The target is HU-alpha, a histone-like bacterial protein that binds and bends DNA. Its binding site is a hydrophobic surface rich in phenylalanine, formed by strands and the helices beside them and bordered by lysines and arginines.

Target sequence: MTKADIVAKISEKLGLEKGDVQATVETFMEEVKNSLETGDNVYLRGFGSFIVKTRAEKTGRNISKNTTIKIPAHNIPAFKPAKVFVEGVKTNNEATTK

The starting design is a minibinder of 70 residues in three helices: MHISDETAAKIMAMPVYATGLIAAEYYGLSEEQVEEATKEFMKEYIKNGLDMEGFEKAQDAFWDKMEELQ

Structure prediction before any mutation:
């Protein structure tokens, strides 16, 4: 399922113009980005959290040149799914569901 | 009805893909390249298990791929 699929489903379910729904979804993502840039997590009960996570400094090698490449520590946007979300998807995957 | 491993992985990949799109400008990546990293997430999630621990490992693999494409 893509962003376009989600926009189409919302538009149909709520009777809203696709253009307005698309703008709303894109603005939601922009607000998540802005919140994380100011150090504020985004908590969405039952779905999960968007957080800032620090990826540690890494050392790699260019084997063909036998050199060491250093990737500095940096921040990324990360997602922590709600337990109910993970368990719900897992339950529907593991057994006959109804 | 049950859902396939691929479908379960697609569902859980959507918010990870969103984090990739948020970061894409900073990494100089196109949406297609973020989708490529998302396929790596799905592969690793299925491989490592469709639970919280597998999600964490798959998300690490996603960001490793994002950095590789940069």
């Amino acid at each position: 399922m893509t962003k376009a699929d989600i926009v189409a489903k919302i538009s149909e379910k709520l009777g809203l113009e696709k253009g307005d729904v698309q703008a709303t979804v894109e603005t939601f993502m922009e607000e998540v980005k802005n919140s994380l840039e100011t150090g504020d997590n985004v908590y969405l009960r039952g779905f999960g959290s968007f957080i800032v996570k620090t990826r540690a400094e890494k050392t790699g090698r260019n084997i063909s040149k036998n050199t060491t490449i250093k990737i500095p520590a940096h921040n990324i946007p990360a997602f922590k799914p709600a337990k109910v979300f993970v368990e719900g998807v897992k339950t529907n995957n593991e057994a006959t569901t109804k | 009805m049950h859902i396939s491993d691929e479908t379960a992985a697609k569902i859980m990949a959507m918010p990870v893909y969103a984090t990739g799109l948020i970061a894409a400008e900073y990494y100089g990546l196109s949406e297609e390249q973020v989708e490529e990293a998302t396929k790596e997430f799905m592969k690793e999630y299925i491989k490592n298990g469709l639970d919280m621990e597998g999600f964490e490992k798959a998300q690490d693999a996603f960001w490793d791929k994002m950095e590789e494409l940069q």

All structures and outcomes described here are predictions from a structural model, plausible but untested by experiment. At the start, helix 1 of the binder lies across target F47, F50, P77, F79 and F85, while helix 3 presents acidic side chains to target K53, R55 and K58. Each variant is made from, and compared with, the current lead, which is initially the starting design.

Variant 1 is M12→W + F55→V. Binder M12 rests against target P81, F85, V86 and V89, and binder F55 against target F79 and P81. If we introduce this pair, the prediction is far looser binding, with no reliable placement of the binder. The tryptophan may be too bulky and the valine may leave a gap, but their effects cannot be separated. Neither is kept.

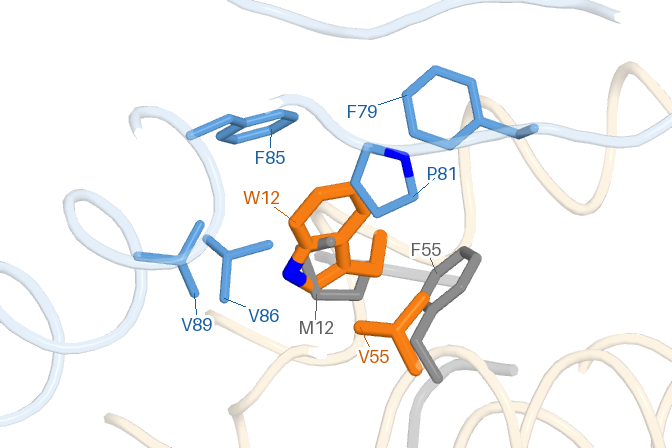
M12→W + F55→V beside target F79, P81, F85, V86 and V89, with old side chains in gray, new ones in orange and target residues in blue. Here and below, any dashes link polar atoms that lie close in one sampled model; the text counts only contacts that most of the models share.

Variant 2 is D51→I + M52→I. Binder D51, in a loop, only grazes target V86 and K90, while M52 in helix 3 contacts target P81 and V86. This form is predicted to grip the target about as tightly, and the starting design stays. Binder I51 remains peripheral, I52 keeps target V86 and trades P81 for K83, and the backbone of binder G49 gains a hydrogen bond to target K90. Binder I22 loses target V32, so gains and losses may roughly cancel.

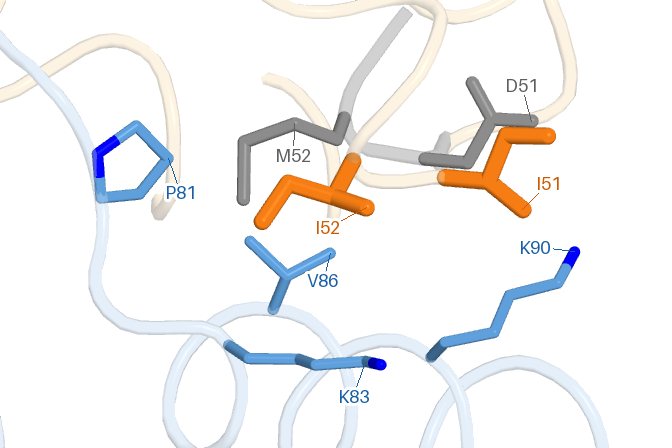
D51→I + M52→I with target P81, K83, V86 and K90.

Variant 3 is D5→A + M42→E. Binder D5 in helix 1 hydrogen-bonds to target N93, and M42 in helix 2 has no lasting contact. The pair is expected to make the design bind better, and this variant becomes the current lead. The new residues themselves do little: A5 brushes target N93 and E42 brushes target M1. Elsewhere, binder Y17 gains a hydrogen bond to the backbone of target K3, and binder L21 and E35 meet target K3 and T2, respectively. Closer engagement of the target's N-terminus may explain the gain, though neither mutation can be credited alone.

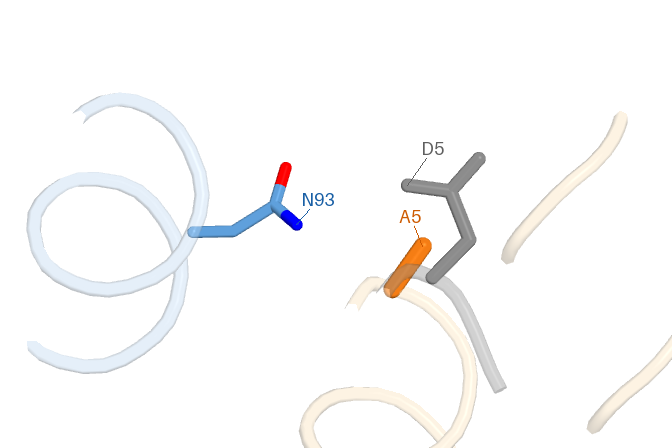
D5→A beside target N93.

Variant 4 is Y26→D, in helix 1. Binder Y26 touches target K33 and E37 in the starting design but has no stable partner in the current lead. It would seem that the mutation leaves predicted affinity higher, and it is carried forward. Binder D26 forms a salt bridge with target K33, so the likely benefit is that an idle aromatic ring gives way to a charge complementary to the edge of the site.

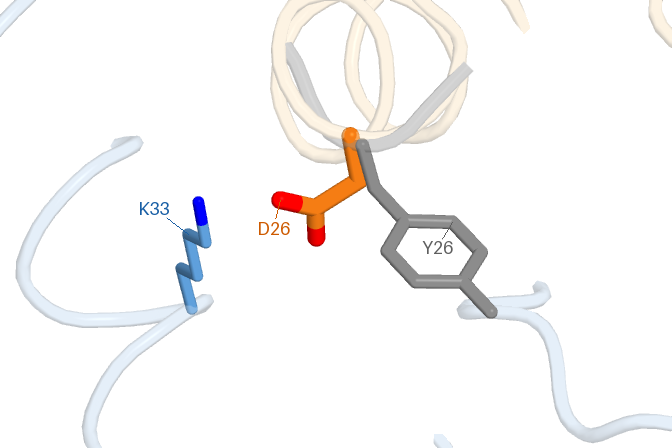
Y26→D beside target K33.

Variant 5 is H2→F + F55→L. Binder H2, in the N-terminal loop, hydrogen-bonds to the backbone of target N93, and binder F55 lies on target F79 and P81. If we introduce both, we see looser binding in the model, and the current lead stands. Binder F2 leans on target A95 in place of the hydrogen bond, while L55 reaches target P81 but not F79. Binder M12, M52 and Q59 also lose target V89, K83 and A78, respectively, which suggests that packing slackens around the smaller residue at position 55.

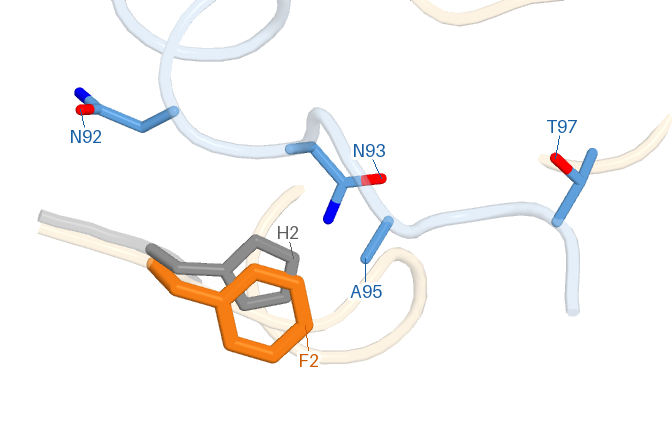
H2→F with target N92, N93, A95 and T97.

Variant 6 is H2→K + T19→L. Binder H2 bonds to the backbone of target N93, and T19 in helix 1 nestles among target F50, P77 and A78. This form is predicted to grip less tightly and is set aside. Binder K2 makes only glancing contact. L19 adds target F79, but binder I22 and A23 come away from target P77, and binder Y27 loses its hydrogen bond to target H74. Leucine may prop this stretch of helix off the strand, at a cost that new hydrogen bonds from binder S4 and W63 do not repay.

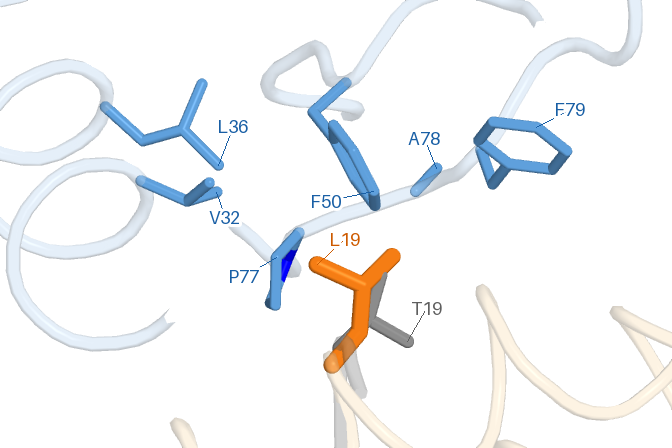
T19→L among target V32, L36, F50, P77, A78 and F79.

Variant 7 is M12→F + T19→F. Binder M12 contacts target P81, F85, V86 and V89, and binder T19 contacts target F50, P77 and A78. The mutations are computed to make the design bind far worse, and they are dropped. No dependable bound arrangement emerges, so contacts offer no explanation. Rigid rings at two already packed positions could plausibly keep helix 1 from seating.

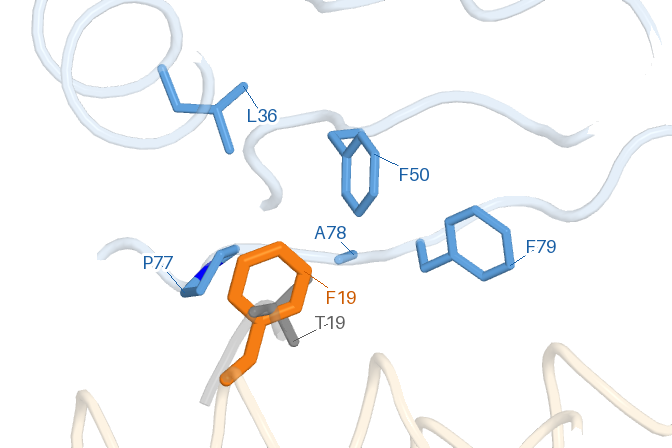
T19→F among target L36, F50, P77, A78 and F79.

Variant 8 is P15→L + D26→S. Binder P15 in helix 1 sits against target F47, F50 and F79, and binder D26 pairs with target K33. These changes appear to leave modelled affinity much lower, and the current lead is retained. L15 keeps target F47 and F79 but exchanges F50 for F85, and S26 cannot form the salt bridge. Binder I3 also loses its backbone hydrogen bonds to target N92 and N93, and binder M12 loses target V86. Both a displaced helix and the missing charge pair may contribute.

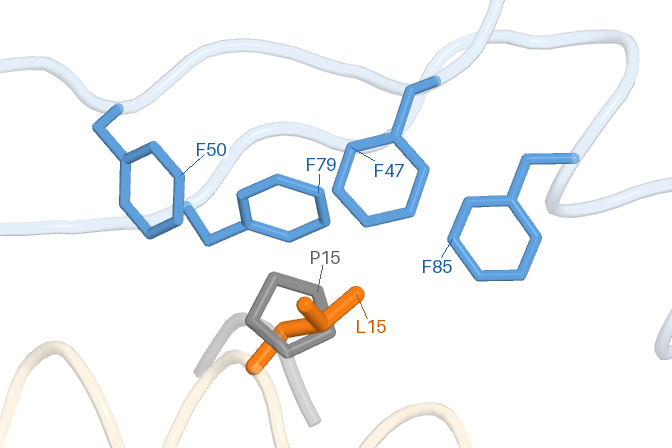
P15→L with target F47, F50, F79 and F85.

Variant 9 is T19→L + D64→E. Binder T19 touches target F50, P77 and A78, while D64 in helix 3 forms salt bridges with target R55 and K58. If we make these mutations, we can expect looser binding, so neither is adopted. E64 holds only target K58. L19 again reaches target F79, while binder I22 and A23 lose target P77 and binder Y27 loses target H74. Despite new hydrogen bonds from binder H2 and W63, the repetition points to crowding at position 19, perhaps compounded by the lost salt bridge.

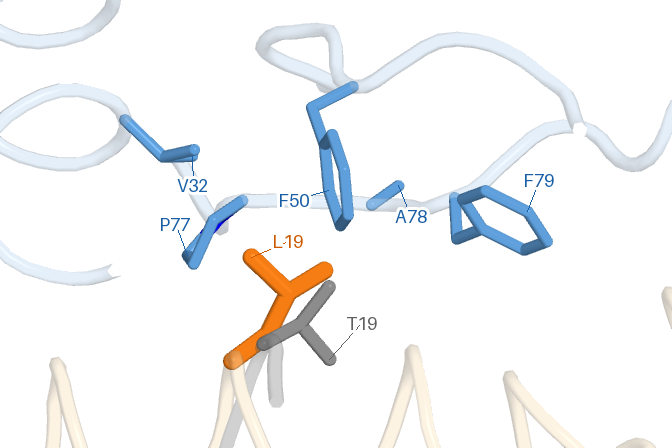
T19→L with target V32, F50, P77, A78 and F79.

Variant 10 is M14→A + T19→L. Binder M14 in helix 1 rests on target M1, and binder T19 on target F50, P77 and A78. This form has a weaker predicted grip and is not kept. A14 scarcely reaches target M1, and L19 gains target F79 with the same losses at target P77 and H74. Leucine is not tested alone here, but the same disruption alongside three different partner mutations makes it the probable common cause.

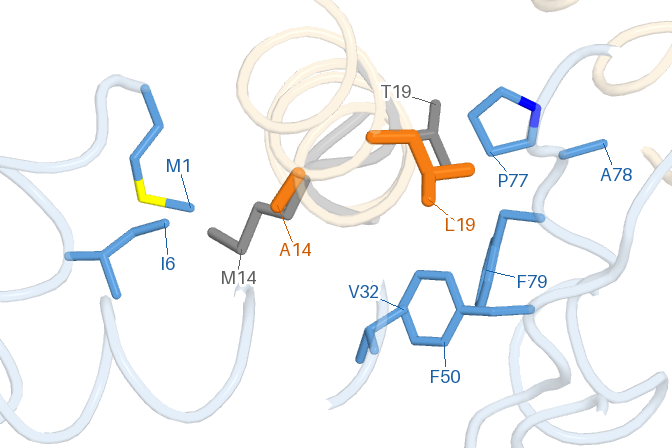
M14→A + T19→L with target M1, I6, F50, P77, A78 and F79.

Variant 11 is F55→L alone, replacing the helix 3 ring that covers target F79 and P81. The mutation is predicted to make the design bind worse, so phenylalanine stays. L55 retains only target P81, and binder M12, M52 and Q59 lose the same contacts as in variant 5. This mutation is therefore sufficient for those losses. Leucine is hydrophobic too, but probably lacks the reach and flat face needed to meet target F79.

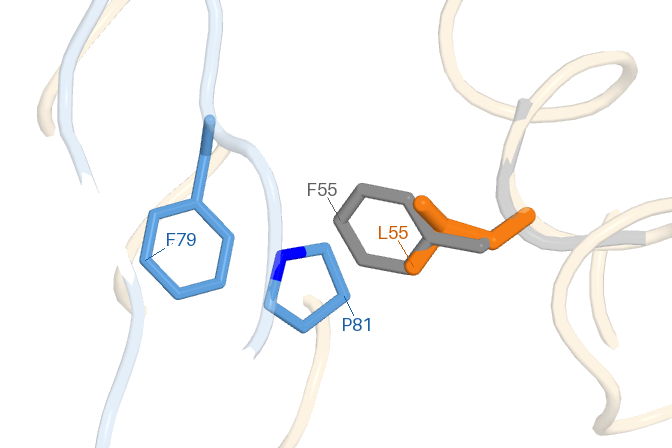
F55→L beside target F79 and P81.

Variant 12 is E67→D. Binder E67 in helix 3 forms salt bridges with target R55 and K58, lies along R55 and hydrogen-bonds to target H74. It would seem that the mutation leaves computed affinity about where it was, and the current lead is unchanged. D67 keeps both salt bridges and contacts target I71, though the bond to H74 goes, as does the contact of binder L21 with target K3. Charge appears to matter more here than length.

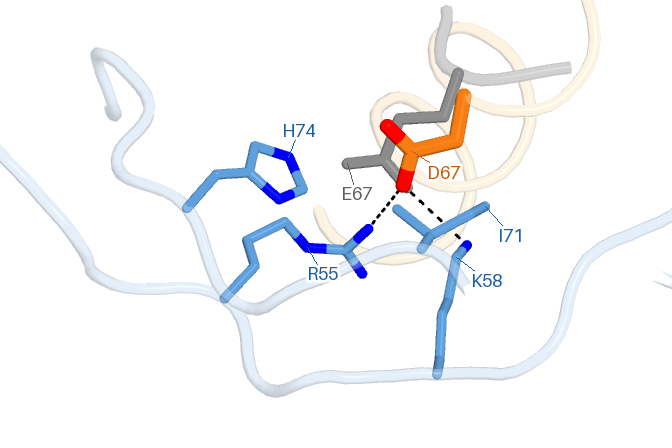
E67→D with target R55, K58, I71 and H74.

Variant 13 is P15→Y + D64→Y. Binder P15 fits against target F47, F50 and F79, and binder D64 pairs with target R55 and K58. If we introduce the two tyrosines, predicted binding is far looser, and both are discarded. The model cannot place the binder with confidence. One tyrosine may overfill the aromatic cluster while the other removes a complementary charge, but their shares are unknown.

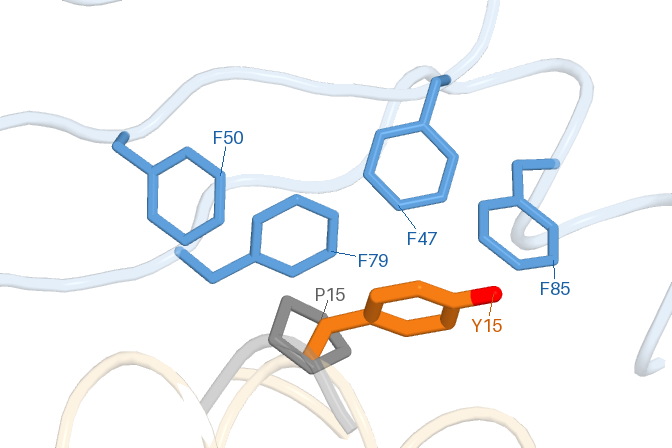
P15→Y with target F47, F50, F79 and F85.

Variant 14 is A18→M + L50→I. Binder A18 in helix 1 hardly reaches target M29 and F50, and L50, in the loop before helix 3, contacts target N93. This form is predicted to grip the target far more tightly and becomes the current lead. M18 now settles against target M29 and F50, and I50 spans target V89, K90 and N93, although binder M12 loses target V86 and binder M52 loses target K83. Flexible methionine probably fills space that alanine leaves empty, and isoleucine may fit the target helix more closely. The credit belongs to the pair.

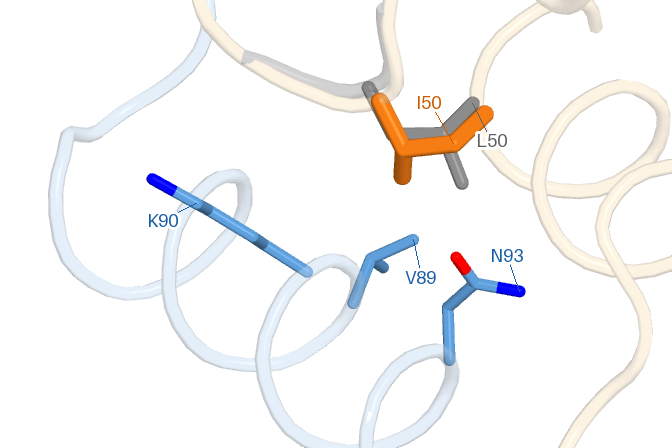
L50→I with target V89, K90 and N93.

Variant 15 is Q59→F. Binder Q59 in helix 3 touches target A78 and hydrogen-bonds to the backbone of target F79. The mutation is expected to make the design bind worse, and it is not retained. F59 contacts target I76 and A78 but cannot make that bond. Binder M18 gains target F28, and binder M12 trades target V89 for V86. The added hydrophobic contact apparently fails to compensate for depriving the target's strand backbone of a polar partner.

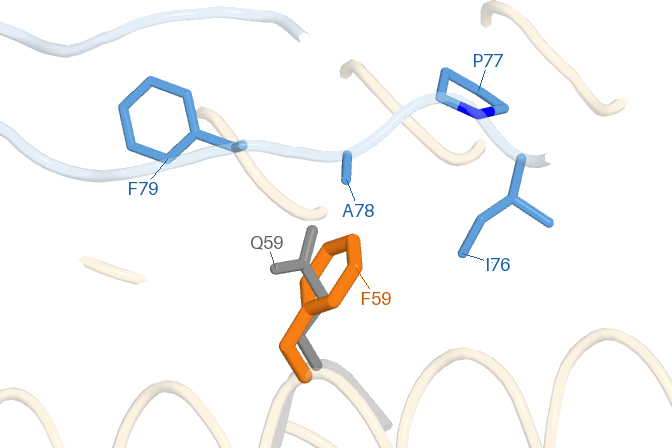
Q59→F with target I76, P77, A78 and F79.

Variant 16 is T19→N, replacing the threonine that sits against target F50, P77 and A78. It would seem that this leaves predicted affinity lower, so threonine remains. N19 keeps target F50 and P77 but loses A78. Binder P15 gains target F50, while binder D26 loses both its salt bridge with target K33 and its unfavorable closeness to target E37. Together with the leucine and phenylalanine variants, this suggests that the position suits threonine's compact, branched shape better than a larger side chain, whether polar or not.

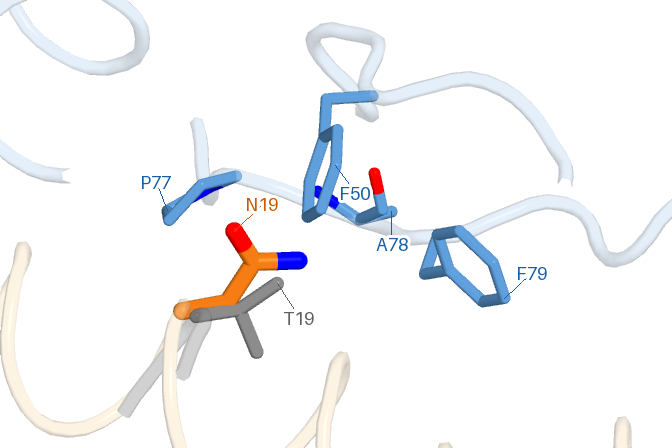
T19→N with target F50, P77, A78 and F79.

The best design overall is variant 14, which carries D5→A + A18→M + Y26→D + M42→E + L50→I. It is predicted to bind far better than the starting design, and its interface is modelled with confidence.

Final sequence: MHISAETAAKIMAMPVYMTGLIAAEDYGLSEEQVEEATKEFEKEYIKNGIDMEGFEKAQDAFWDKMEELQ

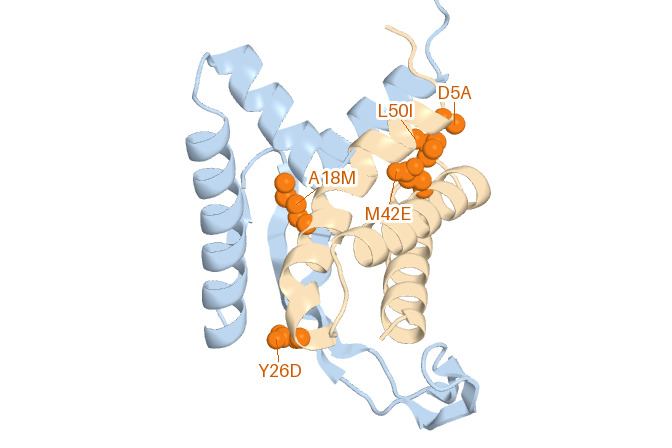
The whole final complex, with the target in pale blue, the binder in pale orange and the side chains that differ from the start as orange spheres.

Against HU-alpha, the predictions favor a hydrophobic center whose side chains match the space available. On the binder, that means compact P15 and T19 against the target's phenylalanines and P77, flexible M12 against target P81 and F85, and aromatic F55 over target F79 and P81. Methionine at binder position 18 and isoleucine at 50 are favored together, extending the packing to target M29, F50, V89 and K90.

Around that center, the predictions favor polar complementarity: binder Q59 bonding to the backbone of target F79, an acid at binder position 26 facing target K33, and acids at binder positions 60, 64 and 67 facing target K53, R55 and K58. Either aspartate or glutamate serves at 67. The clearest changes to avoid in the binder are shrinking F55, enlarging T19 and giving up the hydrogen bond of Q59. Bulkier residues at binder positions 12 and 15 also look unfavorable, although that evidence comes only from paired mutations.